The target is an ATP-dependent DNA helicase from Lithospermum erythrorhizon, or possibly one domain of it. Its site is a surface of strands and loops, where nonpolar side chains lie among polar and charged ones.

Target sequence: MANRAAIEALDALLRDLCKNNTLFRGKLIVFGGDFRQVLPIVRGGTRDQQINASLITSDFWNDITKLKLDCNRRAREDPEFIEFLIRIGNGTEPTNTLGQVQLPLPMVIPYTTHAESLEGLISYVYEDLSLFASKPFEMMNRVILAPLNDFGDDINSMLIDRMEGEYLDYLNSLEPRGLPQHRLVLKTNCPVVLLRNINPVEGLCNVTRLICKTLKQNVVVAVIANGQFVGKHVWIPRIPLEPNPGDNKYLIPFVRRQIPLRLCFAMTINKAQGQTLDYVGIYLKQPVFSHGQLYVALSRARNGASVKVLILPPTYSDLATRHTANVVYAEVLALSGAT

The starting design is a helical minibinder of 94 residues: DFEELFEKVLKNSKDSRQLESLVDEFANEVEEFVSEHEPDTPGREVYDLFRDFLREALELLQEDPDSEDVISAAIFIIGLARFFARLIRRRRRR

Predicted complex (target, then binder):
């Protein structure tokens, strides 16, 4: 969902340039979105700050003609799954005494031990890593999702270690010197995502998915893995990177000189918004914690058979569970007119 | 001056043999510039990153027996010079 402040800045700029008080210089603007999904990211922000970053709190919200799409193509194939998703997104799915929703039994990975159950999740999504090492495009309809970066990074480290092939270990220095070096391990044919816009005209945009082909210390040759430029070879340099606000674990500003890539066997739920995939694993080492996360994660699946969820039990219980938190901010849904 | 070198390379990128020669010339110009500047010059660290990228990219082009993509790869590599020039300008003071 687009950040309200960015859209308001565009409108103000157009008015100044054109000496015209008409919204967006009178041009037709079409916005698309779903207020069941996650809110704009406000690093370190409160619930109210996240809500205030939403488009529904803008001065021009009431001036927008609102159209509601109520025909869902996936409903023809798996109506029970879609009805379940809508109840999750609206916050109307029944809850237990702890406020947790119950997931359908076929959707849940049986919990035995953390290691065995995590292996079950990984095997569902990435059943044959040796196949993917030789046919890496087969990974493009698969993902493991987690609510936090650290959980995704753990899975990425596990899978890159298992993957066959030549590897390169990137040790990235930080500025200022004295901070711990950053380490990135890549292998031929591993899946990665681009972290910055480098050359958007040639297909190098932030979040572009790539398959690594040739690995050198200061260059990675990769192939664009999906979309308009699929199959195109690109050359990724080292660049100076600053961390995103809120991702800086150190108290002082720093810059990394690094290949601007991250492994993407796993990613956070927020980064997966808008994708539809055939094999979706959801790793709930901790429950979701903000509006729309569970809805977004489950919505990545094409149908109910396309998703498996691993729920770790709380430390005070050794019982397998089908219950997990679902966070829905009722005020966002009320302001949008959603039902 | 970096932009001038970049424009010279782009203007002469019509012939694959000329292109490989121009990419080599471009890499040498970057190396000479970097070696002539003091370590604390604003933007020097970006030149160093581009130099290291270009050196390794040129080595890969020389090793690659697949000639069908050499021109496309070289054009892409030269095109990244514009990205690095933008980063260098951000680091410099007027």
């Amino acid at each position: 969902m687009a950040n309200r402040a960015a859209i308001e800045a565009l409108d103000a700029l157009l008015r100044d340039l054109c000496k015209n008080n008409t919204l967006f210089r009178g041009k037709l603007i079409v916005f698309g979105g779903d207020f069941r999904q996650v809110l704009p990211i406000v690093r370190g922000g409160t619930r109210d700050q996240q809500i205030n970053a939403s488009l529904i709190t803008s001065d021009f919200w009431n001036d927008i003609t609102k159209l509601k799409l109520d025909c869902n193509r996936r409903a023809r194939e798996d109506p029970e799954f879609i009805e379940f998703l809508i109840r999750i997104g609206n916050g109307t799915e029944p809850t237990n005494t702890l406020g947790q929703v119950q997931l359908p039994l076929p959707m849940v990975i049986p919990y035995t031990t953390h290691a065995e159950s995590l292996e079950g999740l990984i095997s569902y999504v990435y059943e044959d890593l040796s196949l993917f090492a030789s046919k890496p495009f087969e990974m493009m309809n698969r993902v493991i999702l987690a609510p936090l970066n650290d959980f995704g990074d753990d899975i990425n480290s596990m899978l890159i270690d298992r993957m066959e092939g030549e590897y390169l270990d990137y040790l990235n220095s930080l500025e200022p010197r004295g901070l711990p070096q950053h380490r990135l391990v890549l292998k031929t044919n591993c899946p990665v995502v681009l972290l910055r816009n480098i050359n958007p005209v040639e297909g190098l945009c932030n979040v572009t998915r790539l398959i690594c082909k040739t690995l050198k210390q200061n260059v990675v040759v990769a192939v664009i893995a999906n979309g308009q430029f699929v199959g195109k070879h690109v050359w990724i340099p080292r660049i100076p990177l600053e961390p995103n606000p809120g991702d800086n674990k150190y108290l002082i500003p720093f810059v990394r000189r690094q290949i601007p890539l991250r492994l993407c066997f796993a990613m956070t739920i927020n980064k997966a918004q808008g994708q539809t995939l055939d094999y979706v694993g959801i790793y709930l080492k901790q429950p979701v914690f903000s509006h729309g996360q569970l809805y977004v994660a489950l919505s990545r699946a094409r149908n109910g058979a396309s998703v498996k969820v691993l729920i770790l039990p709380p430390t005070y219980s050794d019982l397998a569970t089908r219950h997990t938190a679902n966070v829905v901010y009722a005020e966002v849904l009320a302001l949008s007119g959603a039902t | 001056d970096f932009e001038e070198l970049f424009e010279k390379v782009l203007k002469n990128s019509k012939d694959s043999r000329q292109l490989e020669s121009l990419v080599d010339e471009f890499a040498n110009e970057v190396e000479e510039f970097v070696s002539e500047h003091e370590p604390d010059t604003p933007g020097r660290e970006v030149y160093d990153l581009f130099r290291d990228f270009l050196r390794e990219a040129l080595e890969l082009l020389q090793e690659d027996p697949d000639s069908e993509d050499v021109i496309s790869a070289a054009i892409f590599i030269i095109g990244l010079a514009r990205f690095f020039a933008r980063l260098i300008r951000r680091r410099r003071r007027r």

Nothing here has been tested in the laboratory: all structures and effects on binding are computed. Residues numbered up to 94 belong to the binder, and all higher numbers to the target.

Helices 3 and 4 form the starting interface. On helix 3, L49 lies against the stretch from R238 to P240 and against R257, while F53 covers V219, W235 and P237. E56 hydrogen-bonds to N218 and the backbone of Q217 and N218, and L60 meets T214 and K216. Helix 4 presents a nonpolar row that includes F76, L80, F83, F84 and L87.

The first variant changes P to L at position 42 and F to M at position 76, for a predicted loss. Loop position 42 makes no lasting target contact either way. On helix 4, F76 touches E202, L204, V234 and W235, but methionine keeps only E202 and V234. A new salt bridge from E45 to R257 and a hydrogen bond from E56 to the V219 backbone evidently do not compensate. Either mutation could be responsible.

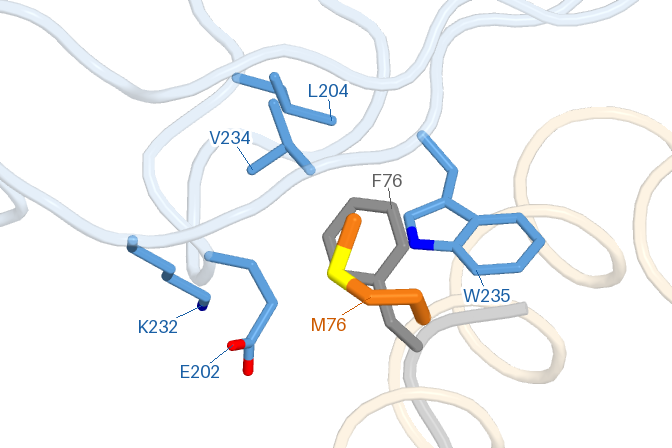
F to M at position 76 near target L204, V234 and W235, with the old side chain gray, the new one orange and target residues blue. The close-ups each come from a single predicted structure, whose polar contacts are dashed; only those that persist from model to model count as bonds in the text.

Changing E to A at position 45, L to V at position 60 and F to E at position 83 gives a large predicted loss. A45 only grazes the target, and V60 retains the leucine's partners while adding W235. E83, however, gives up the ring's contacts with I198 and I239, and L87 leaves P240. A carboxylate suits those isoleucines poorly, which may outweigh a new salt bridge from E63 to K216.

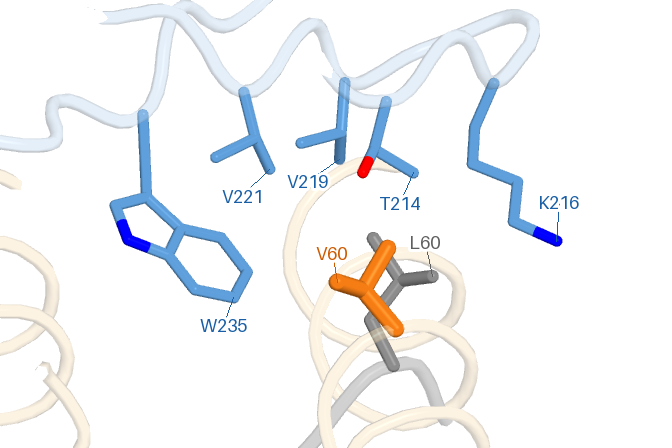
L to V at position 60, beside target T214, K216 and W235.

With just E to A at position 45 and F to E at position 83, the design is expected to be a much weaker binder. It cannot be placed reliably on the target, so the valine is not needed for a loss. Since E45 has no stable contact in the starting design, position 83 is the likelier cause.

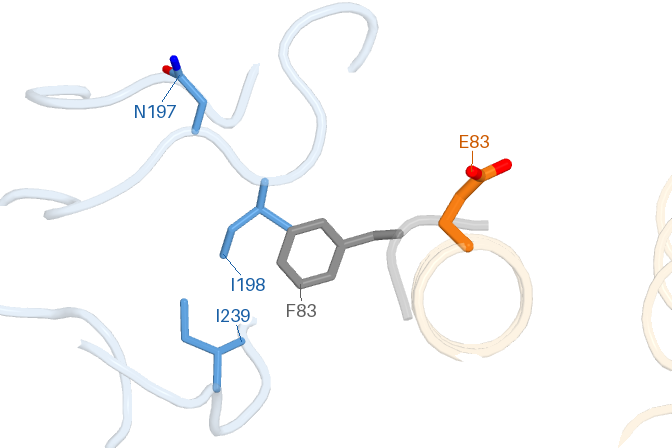
F to E at position 83 near target I198 and I239, with the variant overlaid on the earlier pose.

A large predicted loss follows from F to N at position 53 and E to W at position 56. The binding mode becomes uncertain, leaving only the old contacts as a guide. Asparagine offers little nonpolar surface to V219, W235 and P237, and tryptophan cannot accept hydrogen bonds as glutamate does.

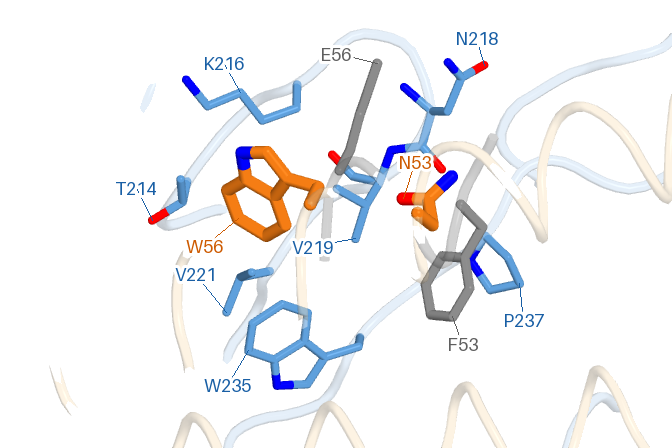
F to N at position 53 and E to W at position 56 near target N218, V219 and W235, superimposed on the earlier pose.

The next variant combines L to V at position 49, E to Y at position 56 and F to Y at position 83. It is expected to be a far weaker binder, with no dependable placement. Valine shortens the reach toward P240, one tyrosine replaces the hydrogen-bonding carboxylate, and the other adds a hydroxyl to a nonpolar contact. Their effects cannot be separated.

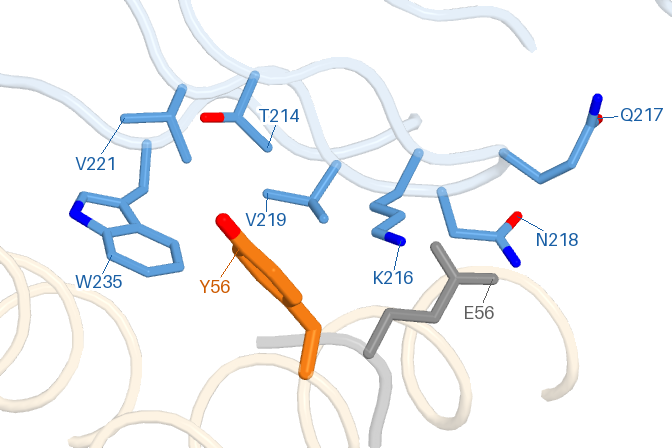
E to Y at position 56 near target Q217 and N218, shown on the earlier pose.

Mutating L to R at position 60 and R to K at position 91 brings a large predicted loss. No trustworthy complex emerges. R91 only brushes P240, and lysine preserves its charge. Arginine at 60 is more suspect, as it would put a positive charge beside K216.

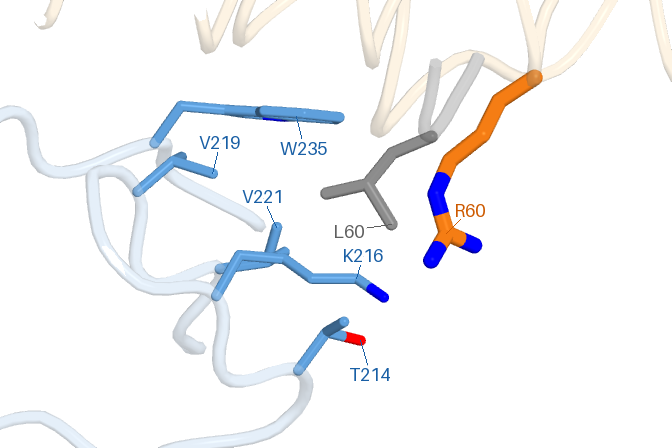
L to R at position 60 near target T214 and K216, overlaid on the earlier pose.

With A to G at position 57 and L to K at position 80, the predicted loss is large and the placement doubtful. A57 lies at the edge of V219 and W235, and glycine may loosen helix 3. Lysine would bring a charge to where L80 rests against nonpolar P237.

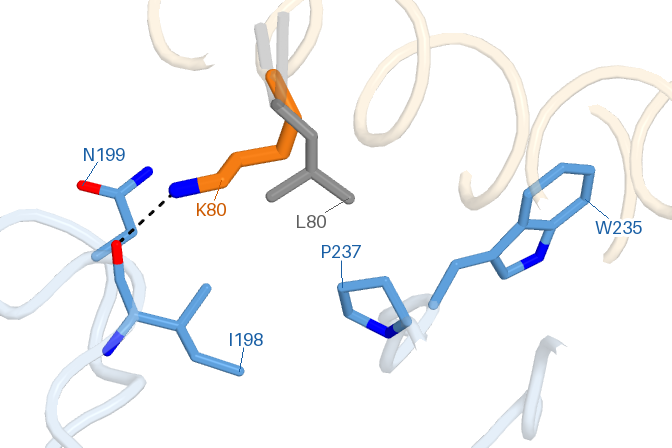
L to K at position 80, near target I198, W235 and P237.

Changing E to R at position 32, D to E at position 48 and F to M at position 76 yields a predicted gain. Position 32, on helix 2, stays clear of the target. D48 has no stable partner, but glutamate, one carbon longer, forms a salt bridge with R257. M76 touches V234 and W235, giving up E202 and L204. E56 adds contacts with K216 and V219, while L60 loses T214. The salt bridge is a plausible source of the gain; methionine, present in both a loss and a gain, has no established benefit. All three mutations carry forward in the best design so far.

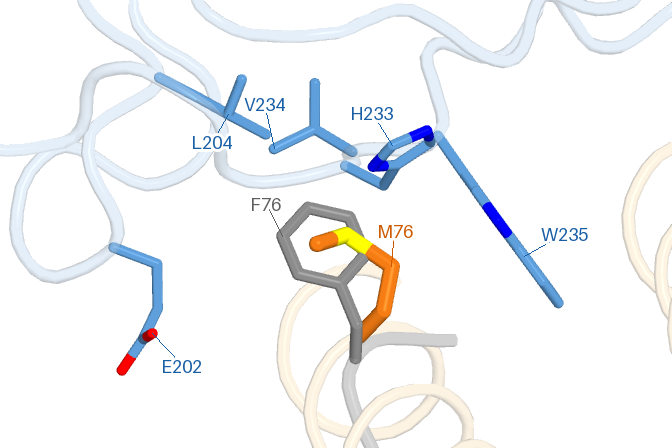
F to M at position 76, beside target L204, V234 and W235.

On this background, L to S at position 49 and F to E at position 83 produce a large predicted loss. Serine scarcely reaches the leucine's partners, R238, I239, P240 and R257. E83 keeps I198 but loses I239, and L87 slips off P240. Both mutations strip nonpolar surface from around I239, which new contacts by E45 and F84 apparently cannot replace.

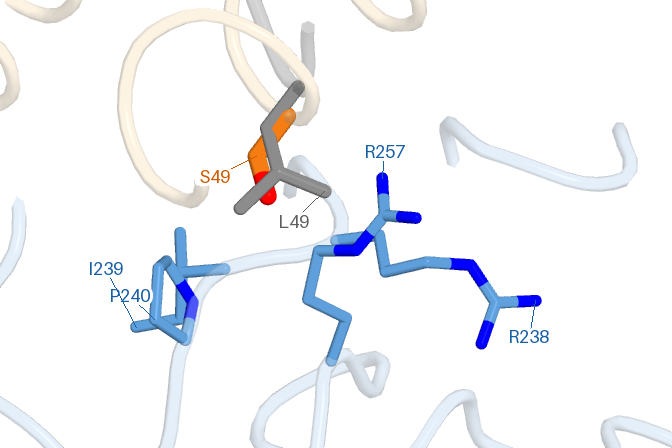
L to S at position 49, facing target R238, I239, P240 and R257.

A variant with P to L at position 42 and F to E at position 83 is expected to be a much weaker binder. Its position on the target is unresolved. Losing the loop proline may matter, but glutamate at 83 has now accompanied large losses alongside several different mutations, suggesting that I198 and I239 need a nonpolar partner.

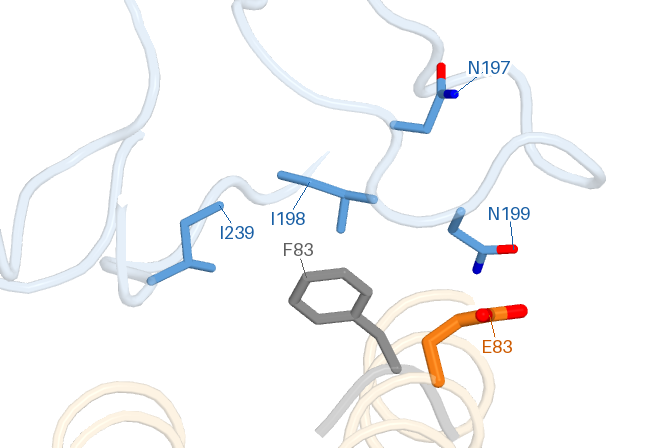
F to E at position 83, near target N197, I198 and I239.

Next come E to L at position 20 and D to L at position 69, giving a predicted gain. Position 20, on helix 2, remains outside the interface. At the start of helix 4, D69 has no lasting contact, whereas leucine lies against the rings of H233 and W235. S72 also meets H233, F53 adds I236 and L60 regains T214, although a salt bridge from E59 to K216 and contacts from E56 to V219 and L60 to V221 disappear. Covering the rings probably explains the gain, though L69 is not tested alone. Both mutations join the best design so far.

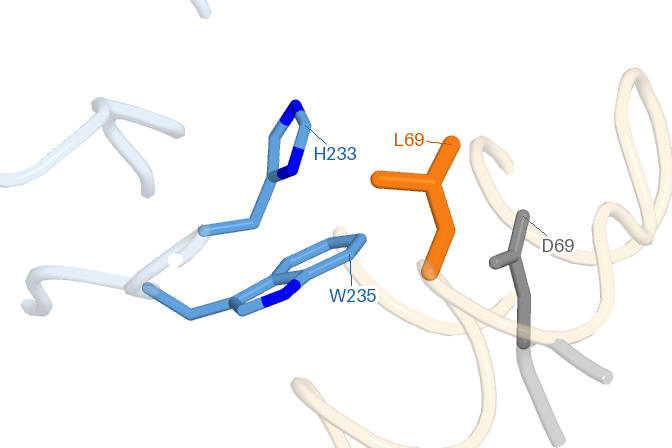
D to L at position 69, beside target H233 and W235.

Against that design, E to Y at position 56 with M to V at position 76 shows a large predicted loss. The complex cannot be modelled with confidence. Tyrosine removes the carboxylate that bonds to the Q217 and N218 loop. Valine is shorter and less suited to a helix than methionine, which by now spans I198, L204 and W235.

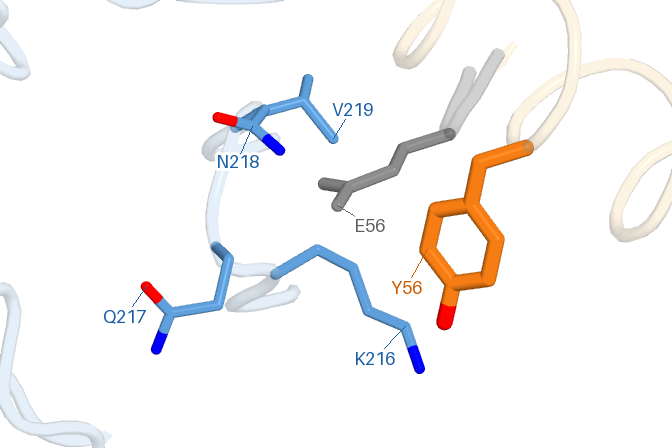
E to Y at position 56 near target K216, Q217 and N218, superimposed on the earlier pose.

Mutating L to I at position 69 and F to H at position 83 is expected to make a far weaker binder. Isoleucine, branched closer to the backbone, fails to hold H233 and W235, and S72 loses both its H233 contact and its hydrogen bond to W235. The smaller, more polar H83 retains I198 but not I239. Despite added contacts from M76 and L80, shape seems to matter as well as nonpolar character.

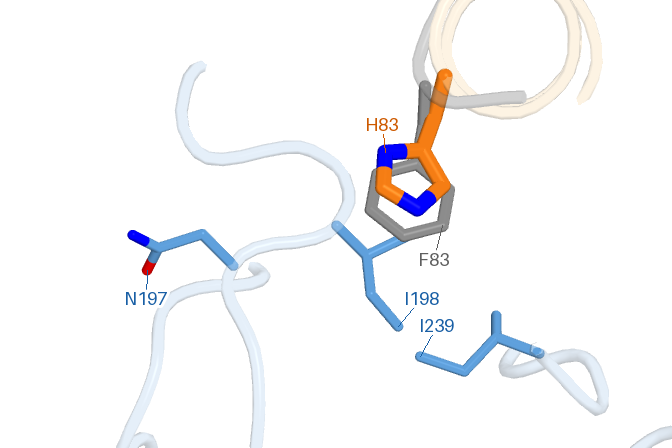
F to H at position 83, near target I198 and I239.

The pair D to V at position 52 and S to Y at position 72 results in a large predicted loss. V52 still touches N218. Y72 keeps neither of the serine's interactions with H233 and W235; L69 loses both rings too, and I75 leaves E202. Tyrosine may be too bulky to let this end of helix 4 sit close.

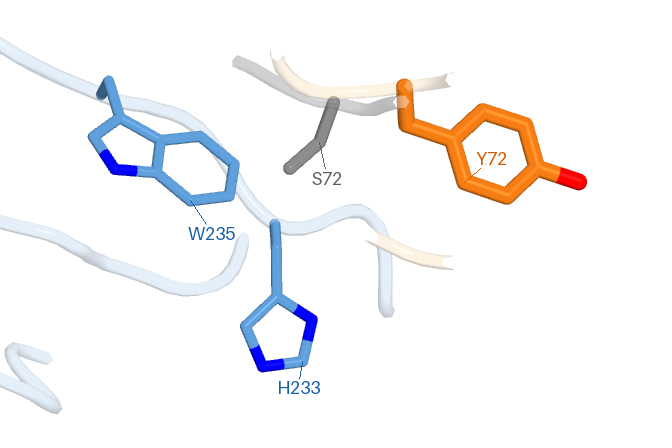
S to Y at position 72, near target H233 and W235.

With E to R at position 56 and L to K at position 69, the design is expected to be a much weaker binder. No credible arrangement is found. Arginine replaces a hydrogen-bond acceptor with a positively charged donor near K216, and lysine puts a charge where leucine covers the two rings. Either could be costly.

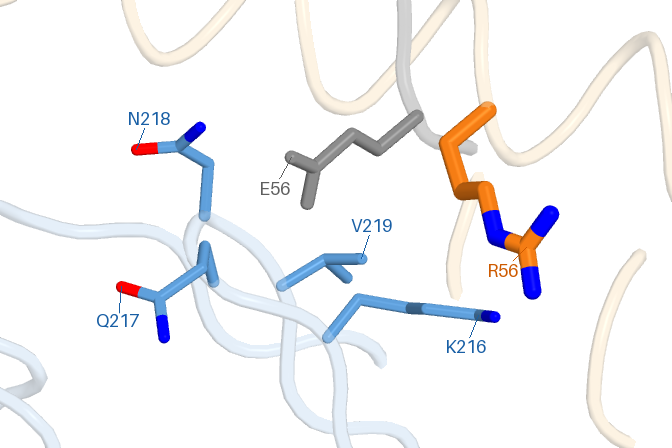
E to R at position 56 near target K216, Q217 and N218, shown on the earlier pose.

The best design overall carries L20, R32, E48, L69 and M76. It has a confidently modelled interface and a large predicted gain over the start.

Final sequence: DFEELFEKVLKNSKDSRQLLSLVDEFANEVERFVSEHEPDTPGREVYELFRDFLREALELLQEDPDSELVISAAIMIIGLARFFARLIRRRRRR

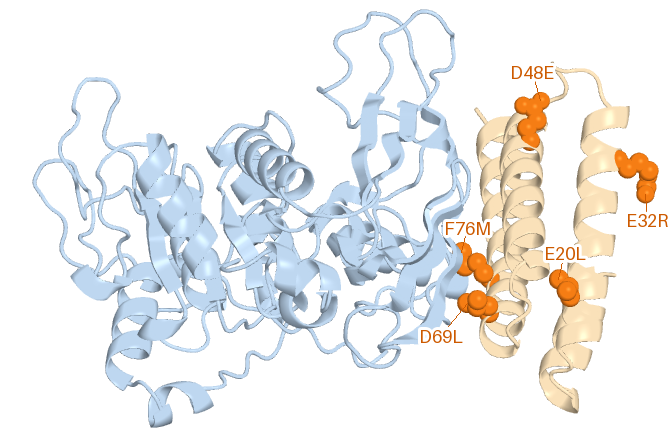
The final complex, with the target pale blue, the binder pale orange and side chains that differ from the start as orange spheres.

For this target, the predictions favor nonpolar cover around W235, supplied by F53, A57, L60, L61, L69, A73 and M76, with a small hydrogen-bonding serine at 72. They favor leucine at 49, 80 and 87 and phenylalanine at 83 and 84 along the patch formed by I198, P237, I239 and P240. At the edges, they favor glutamate at 56 for the Q217 and N218 loop, and at 48 to reach R257. Because mutations always come in groups, these preferences are inferences. The predictions argue against charged or polar replacements in the nonpolar core, aromatic or positive residues at 56, arginine at 60, isoleucine at 69 and bulk at 72.